# Nanobody variants against a Pirellulaceae carboxypeptidase regulatory-like domain-containing protein

Target sequence: MTGVVTKDGEPLGSVMVFFMPDPEKGNDGSMSRATTDSEGRYSLVFTGDGSTPGAVVGWHCVTVEDIASENFRGAGRPPEPRVGGVYMDPSHTPLKVEVVDGEQTIDLEVVGK

Starting nanobody (the binder), numbered sequentially: EVQLVESGGGLVQPGGSLRLSCAASGFTFSRAIMAWFRQAPGKEREFVAESYRSYLTSYGASVVGRFTMSRDDSKNTVYLQMNSLRAEDTAVYYCAAEDVLGGNGAFSYWGQGTLVTVSS

In silico complex, binder last:
Amino acid sequence: MTGVVTKDGEPLGSVMVFFMPDPEKGNDGSMSRATTDSEGRYSLVFTGDGSTPGAVVGWHCVTVEDIASENFRGAGRPPEPRVGGVYMDPSHTPLKVEVVDGEQTIDLEVVGK
Amino acid sequence: EVQLVESGGGLVQPGGSLRLSCAASGFTFSRAIMAWFRQAPGKEREFVAESYRSYLTSYGASVVGRFTMSRDDSKNTVYLQMNSLRAEDTAVYYCAAEDVLGGNGAFSYWGQGTLVTVSS
């Protein structure tokens, strides 16, 4: 399971993505995660074993965290986060996706600040 | 060097409770995904719980509702509170960690484990 994360139409690199099975839609199991590359591309693996590609079938709440500031080495303040806090709240994230059986591409768009 | 040291395992009766601890060092704890796994003799390793920062905690289906994972960033320590223990919870419990900046999706660091035995 792969895709691209964009913000306002532009690829969003260096973000951590989690797919959390949505219990309100009857889904359960291990989360999946990925970090995006410089072109915003991600490839999910199950968090539980870290090497199995994909995610459980069913609905997911998707969170996005900007991790670019974790590599900040310069003087002064770290850069402002590119992703709003709602995307780091699995109960309120606007990103809800259905994972289906087979190969799937799911692109994610982060909007706003 | 990275170290993960589990403690708190032991013998407990069915229905009892036990709290495991994992003290971590040698990496930036605040940006690590921390997890608990377990392995019973002759079985595959099973995911128990994981935590990332203050906003993500997830549990395996066999323990949800009975186990609670927590973390204390000031002590670089994670905990697993295990309630309503059952015989099938008998296993060696492992702490695991992955720094998101070094991440390739796999847990890179593992403790030696602590044995939990649930027996009457």

All structures and binding effects described here are computed rather than measured, and await experimental testing.

## CDR2 and the flanking loops

The first variant is p.Glu50His, at a CDR2 glutamate that rests against target Met31 and Thr47. The mutation is predicted to be harmless but no improvement, and is not kept. Histidine retains those contacts, reaches target Ser30 and hydrogen-bonds to the Met31 backbone, suggesting that another polar side chain can serve here.

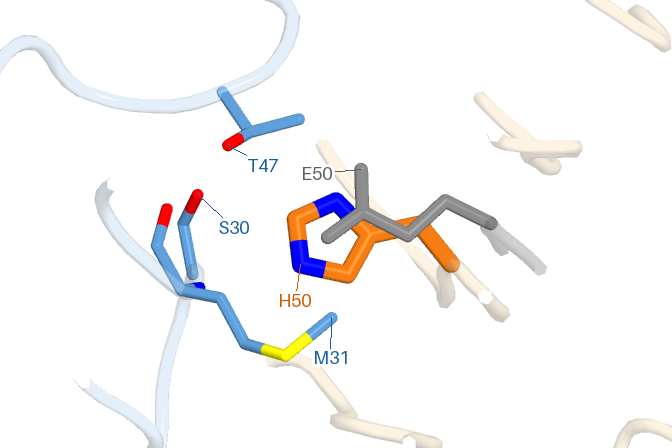
p.Glu50His beside target Ser30, Met31 and Thr47, with the old side chain gray, the new one orange and target residues blue. In every panel, a dashed line is a polar contact in that particular model; only those that persist from model to model count as bonds in the text.

In p.Tyr55Phe/p.Glu98Gln, the original CDR2 tyrosine hydrogen-bonds to target Glu65 and lies against Met88, while the CDR3 glutamate only grazes target Arg33. Predicted binding is stronger, and this becomes the working design. Phe55 gives up the hydrogen bond but packs against both Met88 and Pro90, a suitable setting for a nonpolar ring. Gln98 hydrogen-bonds to Arg33 and the target Thr47 backbone, plausibly because an amide can both accept and donate. Either mutation could account for the gain.

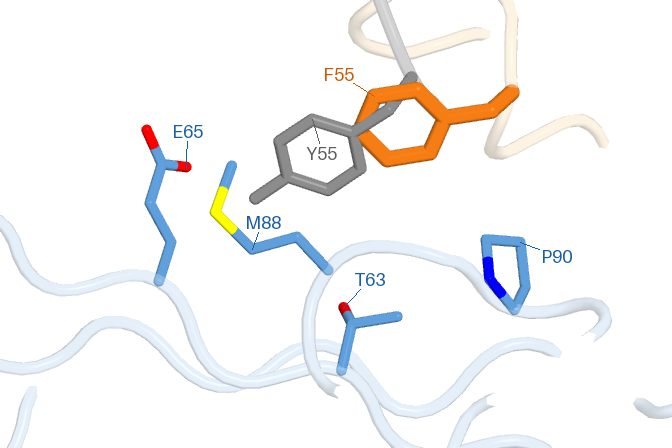
p.Tyr55Phe with target Thr63, Glu65, Met88 and Pro90.

Two aliphatic residues become aromatic in p.Ile33Phe/p.Leu56Phe. Binder Ile33, in CDR1, contacts target Phe18, Arg33 and Thr47, and Leu56, in CDR2, sits among target Phe18, Met20, Met31 and Pro90. The variant underperforms badly in silico and is discarded. No reliable binding arrangement emerges, so new contacts cannot be assigned. One or both rings may be too large for these closely surrounded positions.

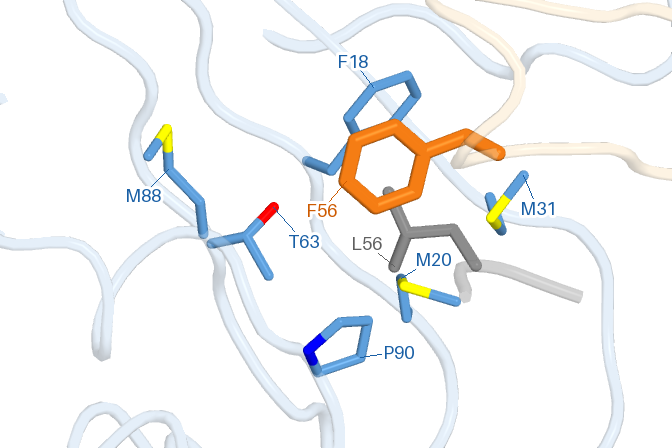
p.Leu56Phe with target Phe18, Met20, Met31, Thr63, Met88 and Pro90.

Variant p.Phe55Tyr/p.Tyr59Phe restores the hydroxyl at binder position 55, next to target Met88 and Pro90, and removes it from CDR2 Tyr59, whose backbone hydrogen-bonds to that of target Gly29. The pair is predicted to be harmful and is dropped. Tyr55 regains its bond to target Glu65, and Phe59 keeps the backbone link. The contacts do not explain the decline or show which mutation causes it, but an added hydrogen bond evidently guarantees nothing.

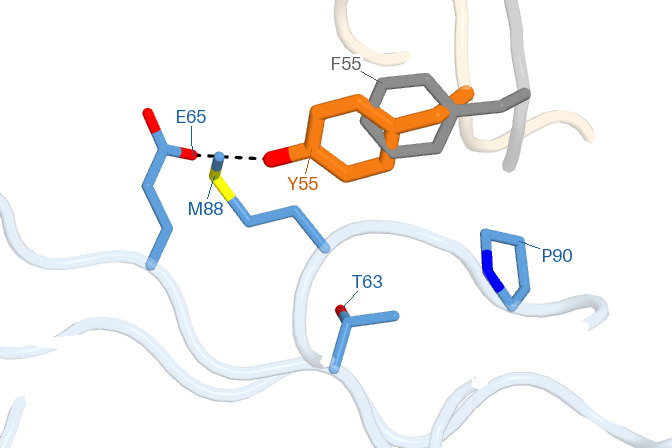
p.Phe55Tyr with target Thr63, Glu65, Met88 and Pro90.

With p.Tyr52Trp, a larger ring replaces a CDR2 tyrosine that lies on target Met16 and Phe18 and hydrogen-bonds to Glu65. Predicted binding is weaker, so tyrosine stays. Tryptophan preserves these interactions and reaches target Ile67, but the nanobody shifts, and binder Ile33 loses target Phe18 and Thr47. The indole seems to fit only at the expense of neighboring packing.

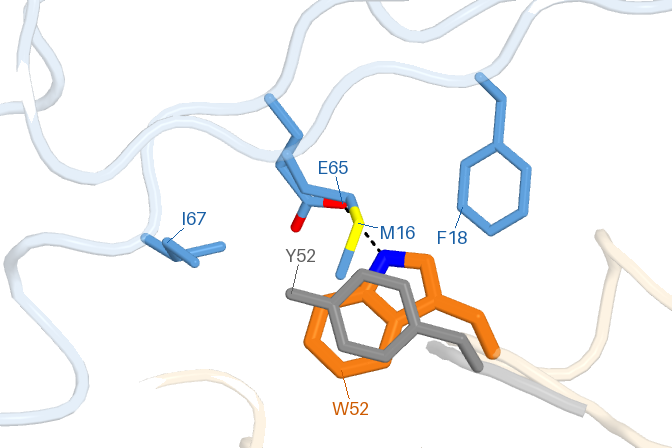
p.Tyr52Trp with target Met16, Phe18, Glu65 and Ile67, the earlier binder superimposed on the new pose.

## CDR3 near target Arg33 and Gly50

Binder Asn104, which only brushes target Gly50, is replaced in p.Asn104Pro. This mutation is predicted to be helpful and joins the working design. Proline packs against target Arg33 and Val45, and the backbone of binder Gly103 gains a hydrogen bond to Arg33. The ring probably supplies a compact nonpolar surface while restricting the loop to a suitable shape.

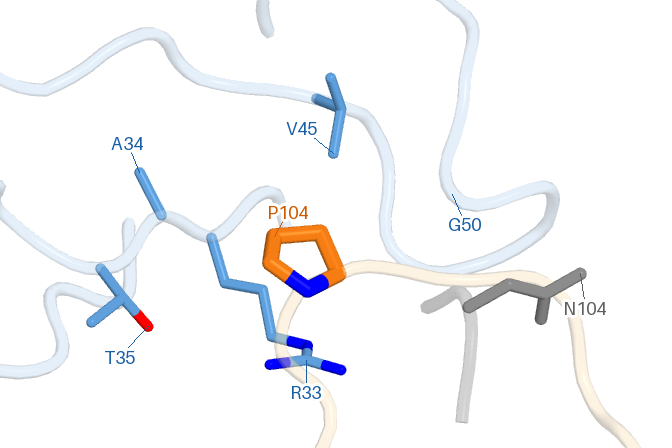
p.Asn104Pro with target Arg33, Ala34, Thr35, Val45 and Gly50, the earlier binder superimposed on the new pose.

Next, p.Gly105Gln adds a side chain where the binder makes only glancing contact with target Arg33, Thr47, Asp49 and Gly50. Predicted binding is essentially unchanged, and the variant is not adopted. Gln105 leans on Arg33, but binder Ile33, Gly103 and Pro104 lose their interactions with that arginine, so gains and losses may cancel.

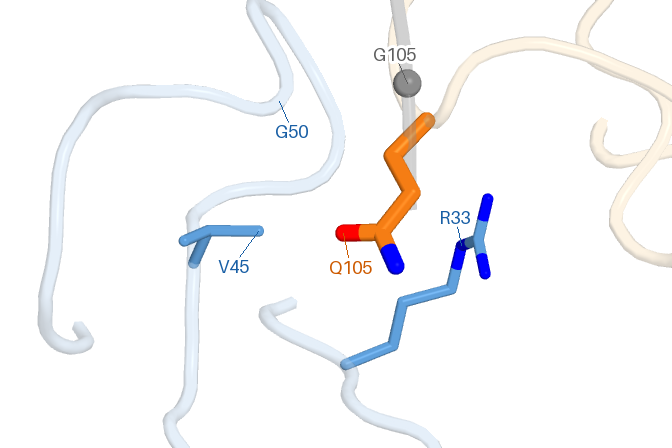
p.Gly105Gln with target Arg33, Val45 and Gly50.

The same mutation returns in p.Gly105Gln/p.Ala106Gly, which also removes the methyl group of a binder alanine lying loosely by target Asp49 and Gly50. This combination outperforms the working design in silico and replaces it. Neither new residue makes firm contact, although binder Pro104 now also packs against Gly50. Because Gln105 alone is neutral, Gly106 appears to matter, by itself or in partnership with it. Glycine may let CDR3 settle more easily along the target loop from Thr47 to Gly50.

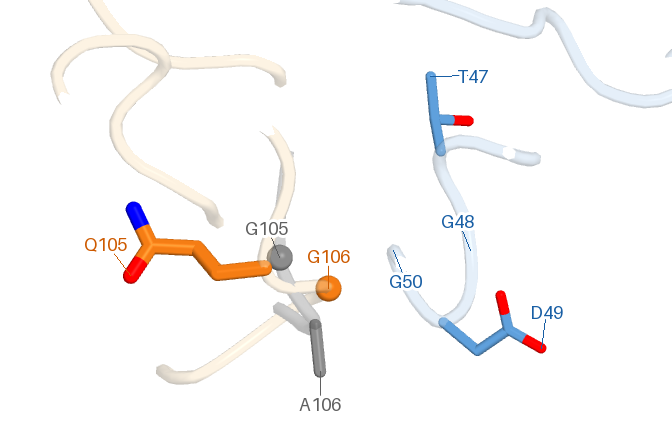
p.Gly105Gln/p.Ala106Gly with target Thr47, Gly48, Asp49 and Gly50.

## The target loops around Gly29 and Gly48

In CDR2, p.Ser58Thr adds a methyl group to a serine that hydrogen-bonds to the backbone of target Gly29. The variant underperforms in silico and is set aside. Threonine keeps the bond and adds packing against target Ser30 and Met31, while binder Pro104 loses target Arg33 and Gly50. Extra bulk here may disturb how the binder sits elsewhere.

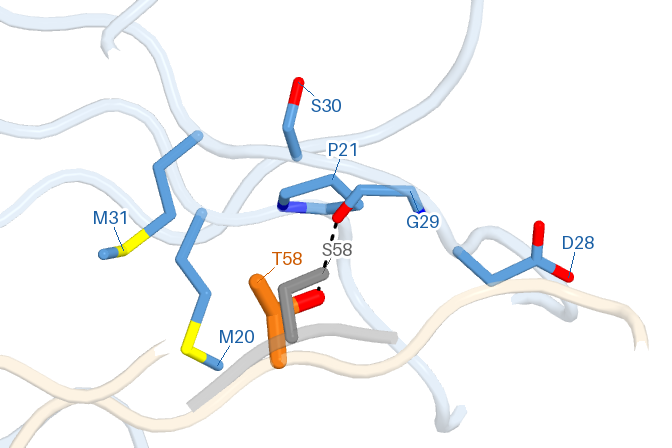
p.Ser58Thr with target Met20, Pro21, Asp28, Gly29, Ser30 and Met31.

Variant p.Tyr59Pro/p.Gly106Ile alters both the binder tyrosine whose backbone pairs with target Gly29 and the glycine that skims target Thr47 to Gly50. Predicted binding is far weaker, and neither mutation is retained. Pro59 has no stable contact, Ile106 makes only marginal ones, and the nanobody moves, drawing its Leu56 away from target Phe18 and Met20. Proline lacks a backbone NH and isoleucine restricts a formerly flexible site, so either could be responsible.

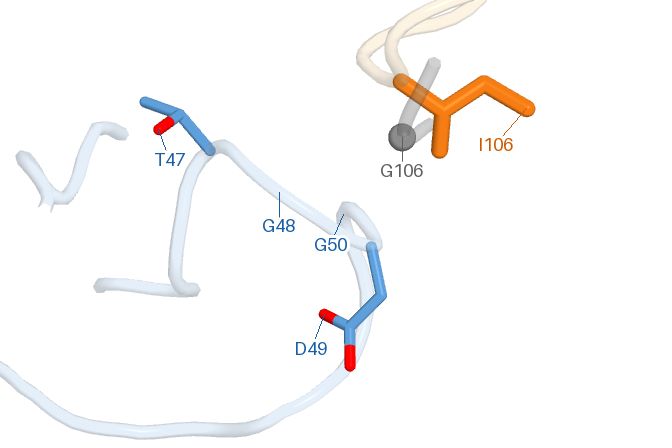
p.Gly106Ile with target Thr47, Gly48, Asp49 and Gly50.

In p.Arg53Gly/p.Ser58Thr, the serine bonded to target Gly29 again becomes threonine, and CDR2 loses the arginine that forms a salt bridge with target Glu65. Together the mutations are predicted to be harmless, without benefit, and the working design stands. Thr58 again adds contact with target Ser30 and Met31. Gly53 makes no lasting contact, but binder Arg31 takes over the bridge to Glu65. Since Thr58 alone is unfavorable, Gly53 appears to offset its cost, and Arg53 seems dispensable in this setting.

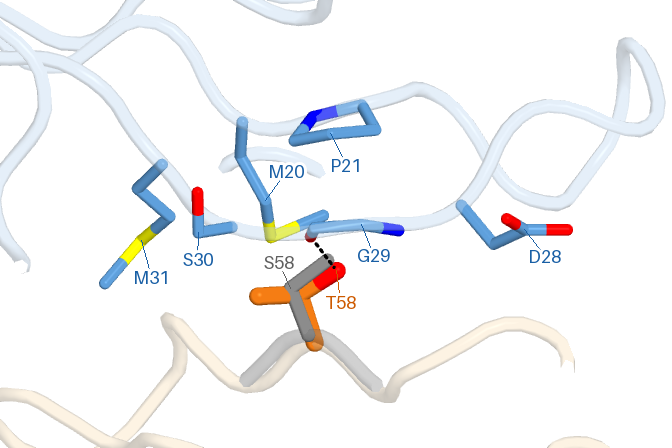
p.Ser58Thr with target Met20, Pro21, Asp28, Gly29, Ser30 and Met31.

## The region around target Arg33 and Thr47

The CDR3 proline lying against target Arg33, Val45 and Gly50 is exchanged in p.Pro104Tyr. This is predicted to be harmful, and proline remains. Tyrosine keeps those partners, adds target Ala34 and hydrogen-bonds to the Thr35 backbone, although binder Ile33 loses Arg33. As proline fares better than both asparagine and tyrosine, its backbone constraint may matter more than reach.

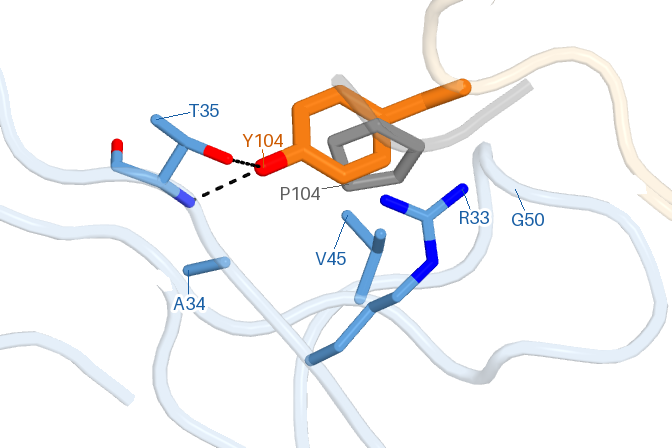
p.Pro104Tyr with target Arg33, Ala34, Thr35, Val45 and Gly50.

Variant p.Glu50Tyr/p.Gln98Val changes two polar binder residues. In the working design, Glu50 hydrogen-bonds to target Ser30, Thr47 and the Met31 backbone, and Gln98 to target Arg33 and the Thr47 backbone. The variant falls far behind in silico and is rejected. Tyr50 merely rests on Met31, Val98 hardly reaches Arg33, and binder Phe47 leaves target Gly29 and Ser30. Loss of the polar network is a likely cause, though the share of each mutation is unknown.

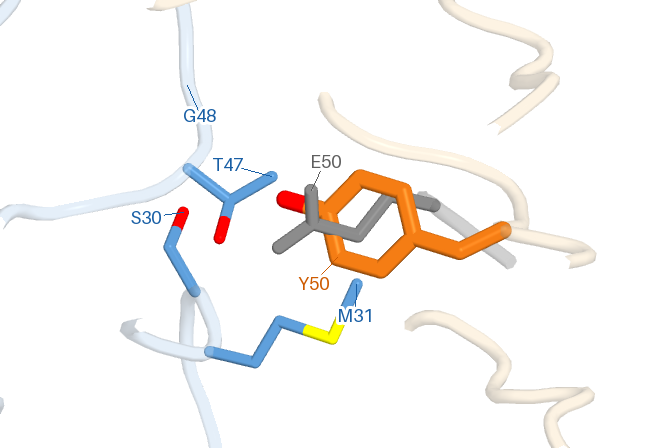
p.Glu50Tyr with target Ser30, Met31, Thr47 and Gly48.

On its own, p.Gln98Gly removes the binder side chain that links target Arg33 and Thr47. Predicted binding is much weaker, so glutamine is kept. Gly98 has no persistent contact, and binder Pro104 loses target Arg33 and Val45. Beyond making its own hydrogen bonds, the glutamine may hold Arg33 where the rest of CDR3 can use it.

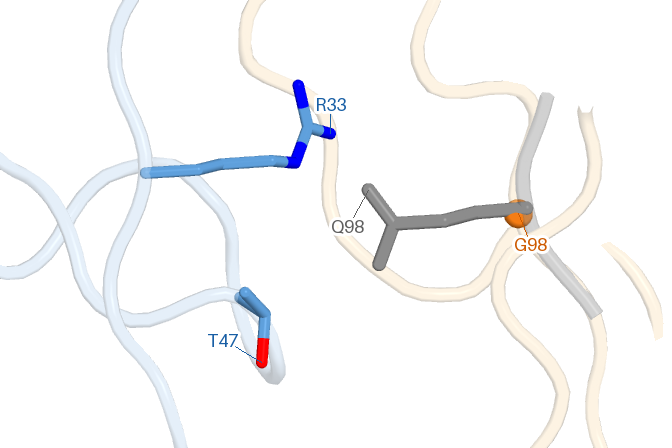
p.Gln98Gly with target Arg33 and Thr47.

## CDR2 and CDR3 along the target loops

With p.Ser58Ile, a branched hydrocarbon replaces the binder serine bonded to the target Gly29 backbone. The mutation is predicted to be very harmful and is abandoned. The complex has no dependable modelled arrangement. Isoleucine cannot make a side-chain hydrogen bond and is bulkier than threonine, both plausible liabilities so close to the target backbone.

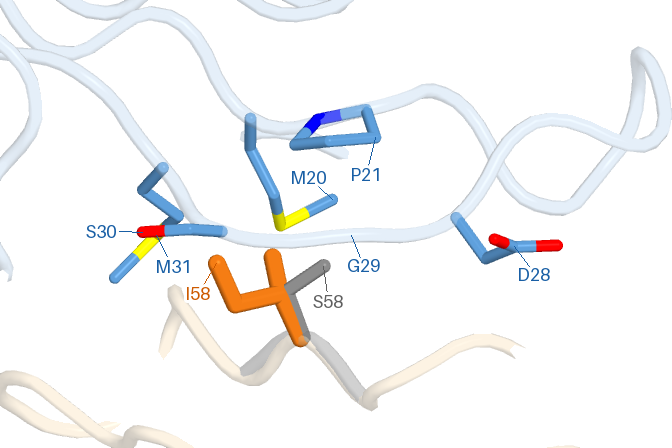
p.Ser58Ile with target Met20, Pro21, Asp28, Gly29, Ser30 and Met31, the variant superimposed on the earlier design's pose.

Variant p.Glu50Asp/p.Tyr59Asp shortens the binder glutamate that engages target Ser30, Met31 and Thr47, and puts an acid in place of the tyrosine whose backbone meets target Gly29. It underperforms by a wide margin in silico and is not carried forward. Asp50 holds only the bond to Thr47, while Asp59 keeps the backbone link. Aspartate may be too short at position 50, but a cost from Asp59, such as added negative charge near target Asp28, cannot be excluded.

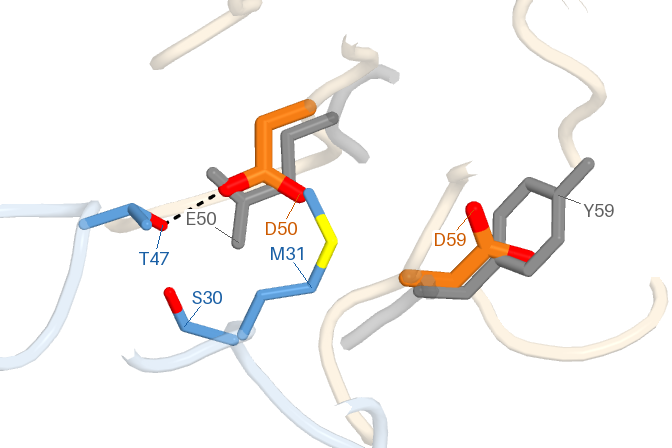
p.Glu50Asp/p.Tyr59Asp with target Ser30, Met31 and Thr47.

In CDR3, p.Gly103Pro/p.Phe107Tyr changes a glycine whose backbone hydrogen-bonds to target Arg33 and a phenylalanine resting on target Gly48. Predicted binding is weaker, leaving the working design in place. Tyr107 retains its contact, whereas Pro103 no longer engages the target. Consecutive prolines may distort the loop, although the added hydroxyl could also contribute.

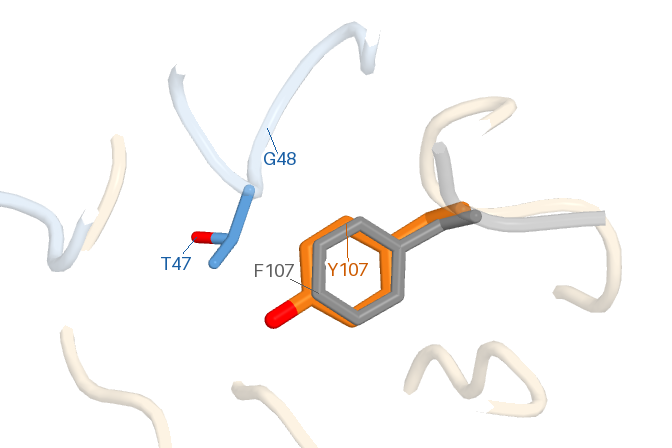
p.Phe107Tyr with target Thr47 and Gly48.

Mutation p.Gln98Leu swaps the binder amide bonded to target Arg33 and Thr47 for a nonpolar group of similar size. It is predicted to be harmful and is not adopted. Leucine only grazes those residues, and binder Ile33 and Val100 lose their hold on Arg33. The decline is smaller than with glycine, suggesting that filling the space has some value but cannot replace the hydrogen bonds.

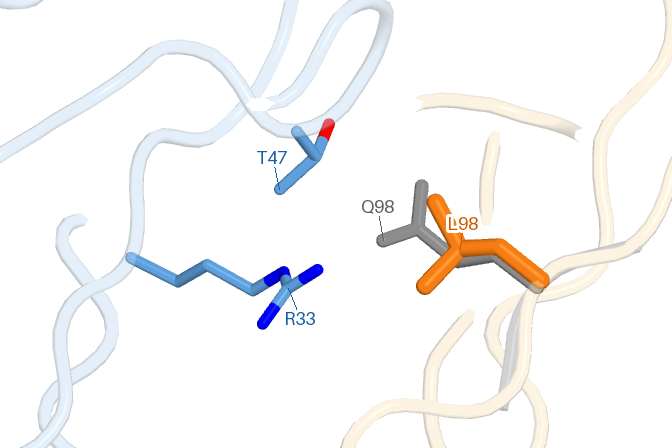
p.Gln98Leu with target Arg33 and Thr47.

In p.Ser58Arg, a long, charged side chain replaces the small CDR2 residue bonded to target Gly29. Predicted binding is far weaker, and serine stays. Arginine still bonds to the Gly29 backbone and packs against target Met20 and Met31, but binder Phe47 loses target Gly29 and Ser30, and binder Ile33 loses target Arg33. Taken with threonine and isoleucine, this points to limited room, even for residues able to keep the hydrogen bond.

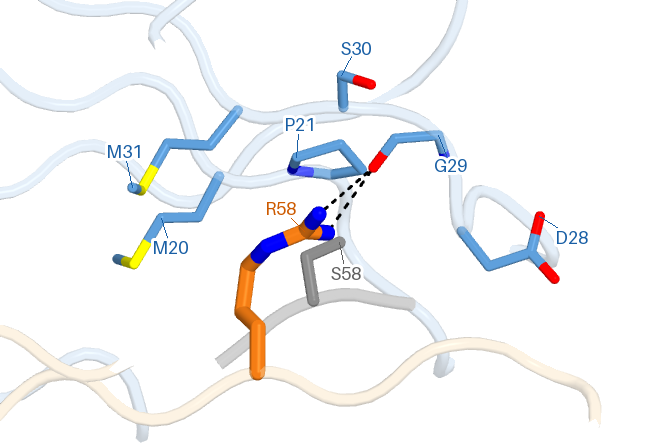
p.Ser58Arg with target Met20, Pro21, Asp28, Gly29, Ser30 and Met31.

## The resulting interface

The best design carries p.Tyr55Phe/p.Glu98Gln/p.Asn104Pro/p.Gly105Gln/p.Ala106Gly. It greatly outperforms the starting nanobody in silico, with moderate confidence in the modelled interface.

Final sequence: EVQLVESGGGLVQPGGSLRLSCAASGFTFSRAIMAWFRQAPGKEREFVAESYRSFLTSYGASVVGRFTMSRDDSKNTVYLQMNSLRAEDTAVYYCAAQDVLGGPQGFSYWGQGTLVTVSS

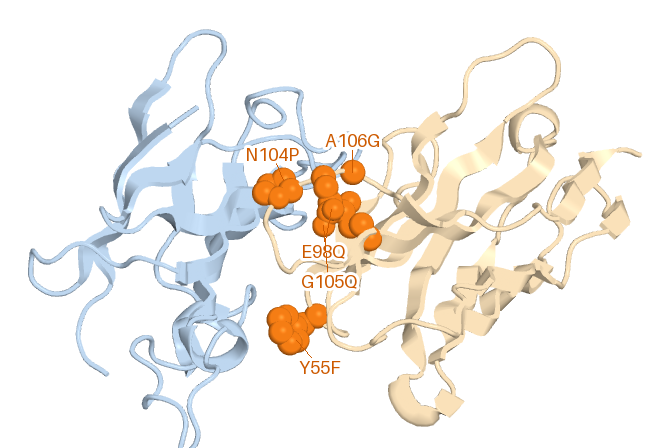
The whole final complex, with the target pale blue, the binder pale orange and side chains that differ from the start as orange spheres.

The predictions favor close-fitting hydrophobic side chains over target Met16, Phe18, Met20, Met31, Met88 and Pro90. Binder Ile33, Tyr52, Phe55 and Leu56 cover this surface, with Tyr52 also bonding to target Glu65. Larger rings are disfavored at position 52, and at 33 and 56 when introduced together.

Around target Arg33 and Thr47, they favor a hydrogen-bonding amide at binder position 98, a rigid proline at 104 and, alongside Gln105, a flexible glycine at 106. Along target Gly29 to Met31, they favor a small serine at binder position 58, an intact backbone hydrogen bond at 59, and a polar residue with enough reach at 50, where glutamate and histidine perform alike in the starting design.

The changes to avoid, on these predictions, are added bulk at binder position 58, loss of the polar side chain at 98, and mutations that gain local contacts while loosening the binder's hold on target Arg33 or Phe18.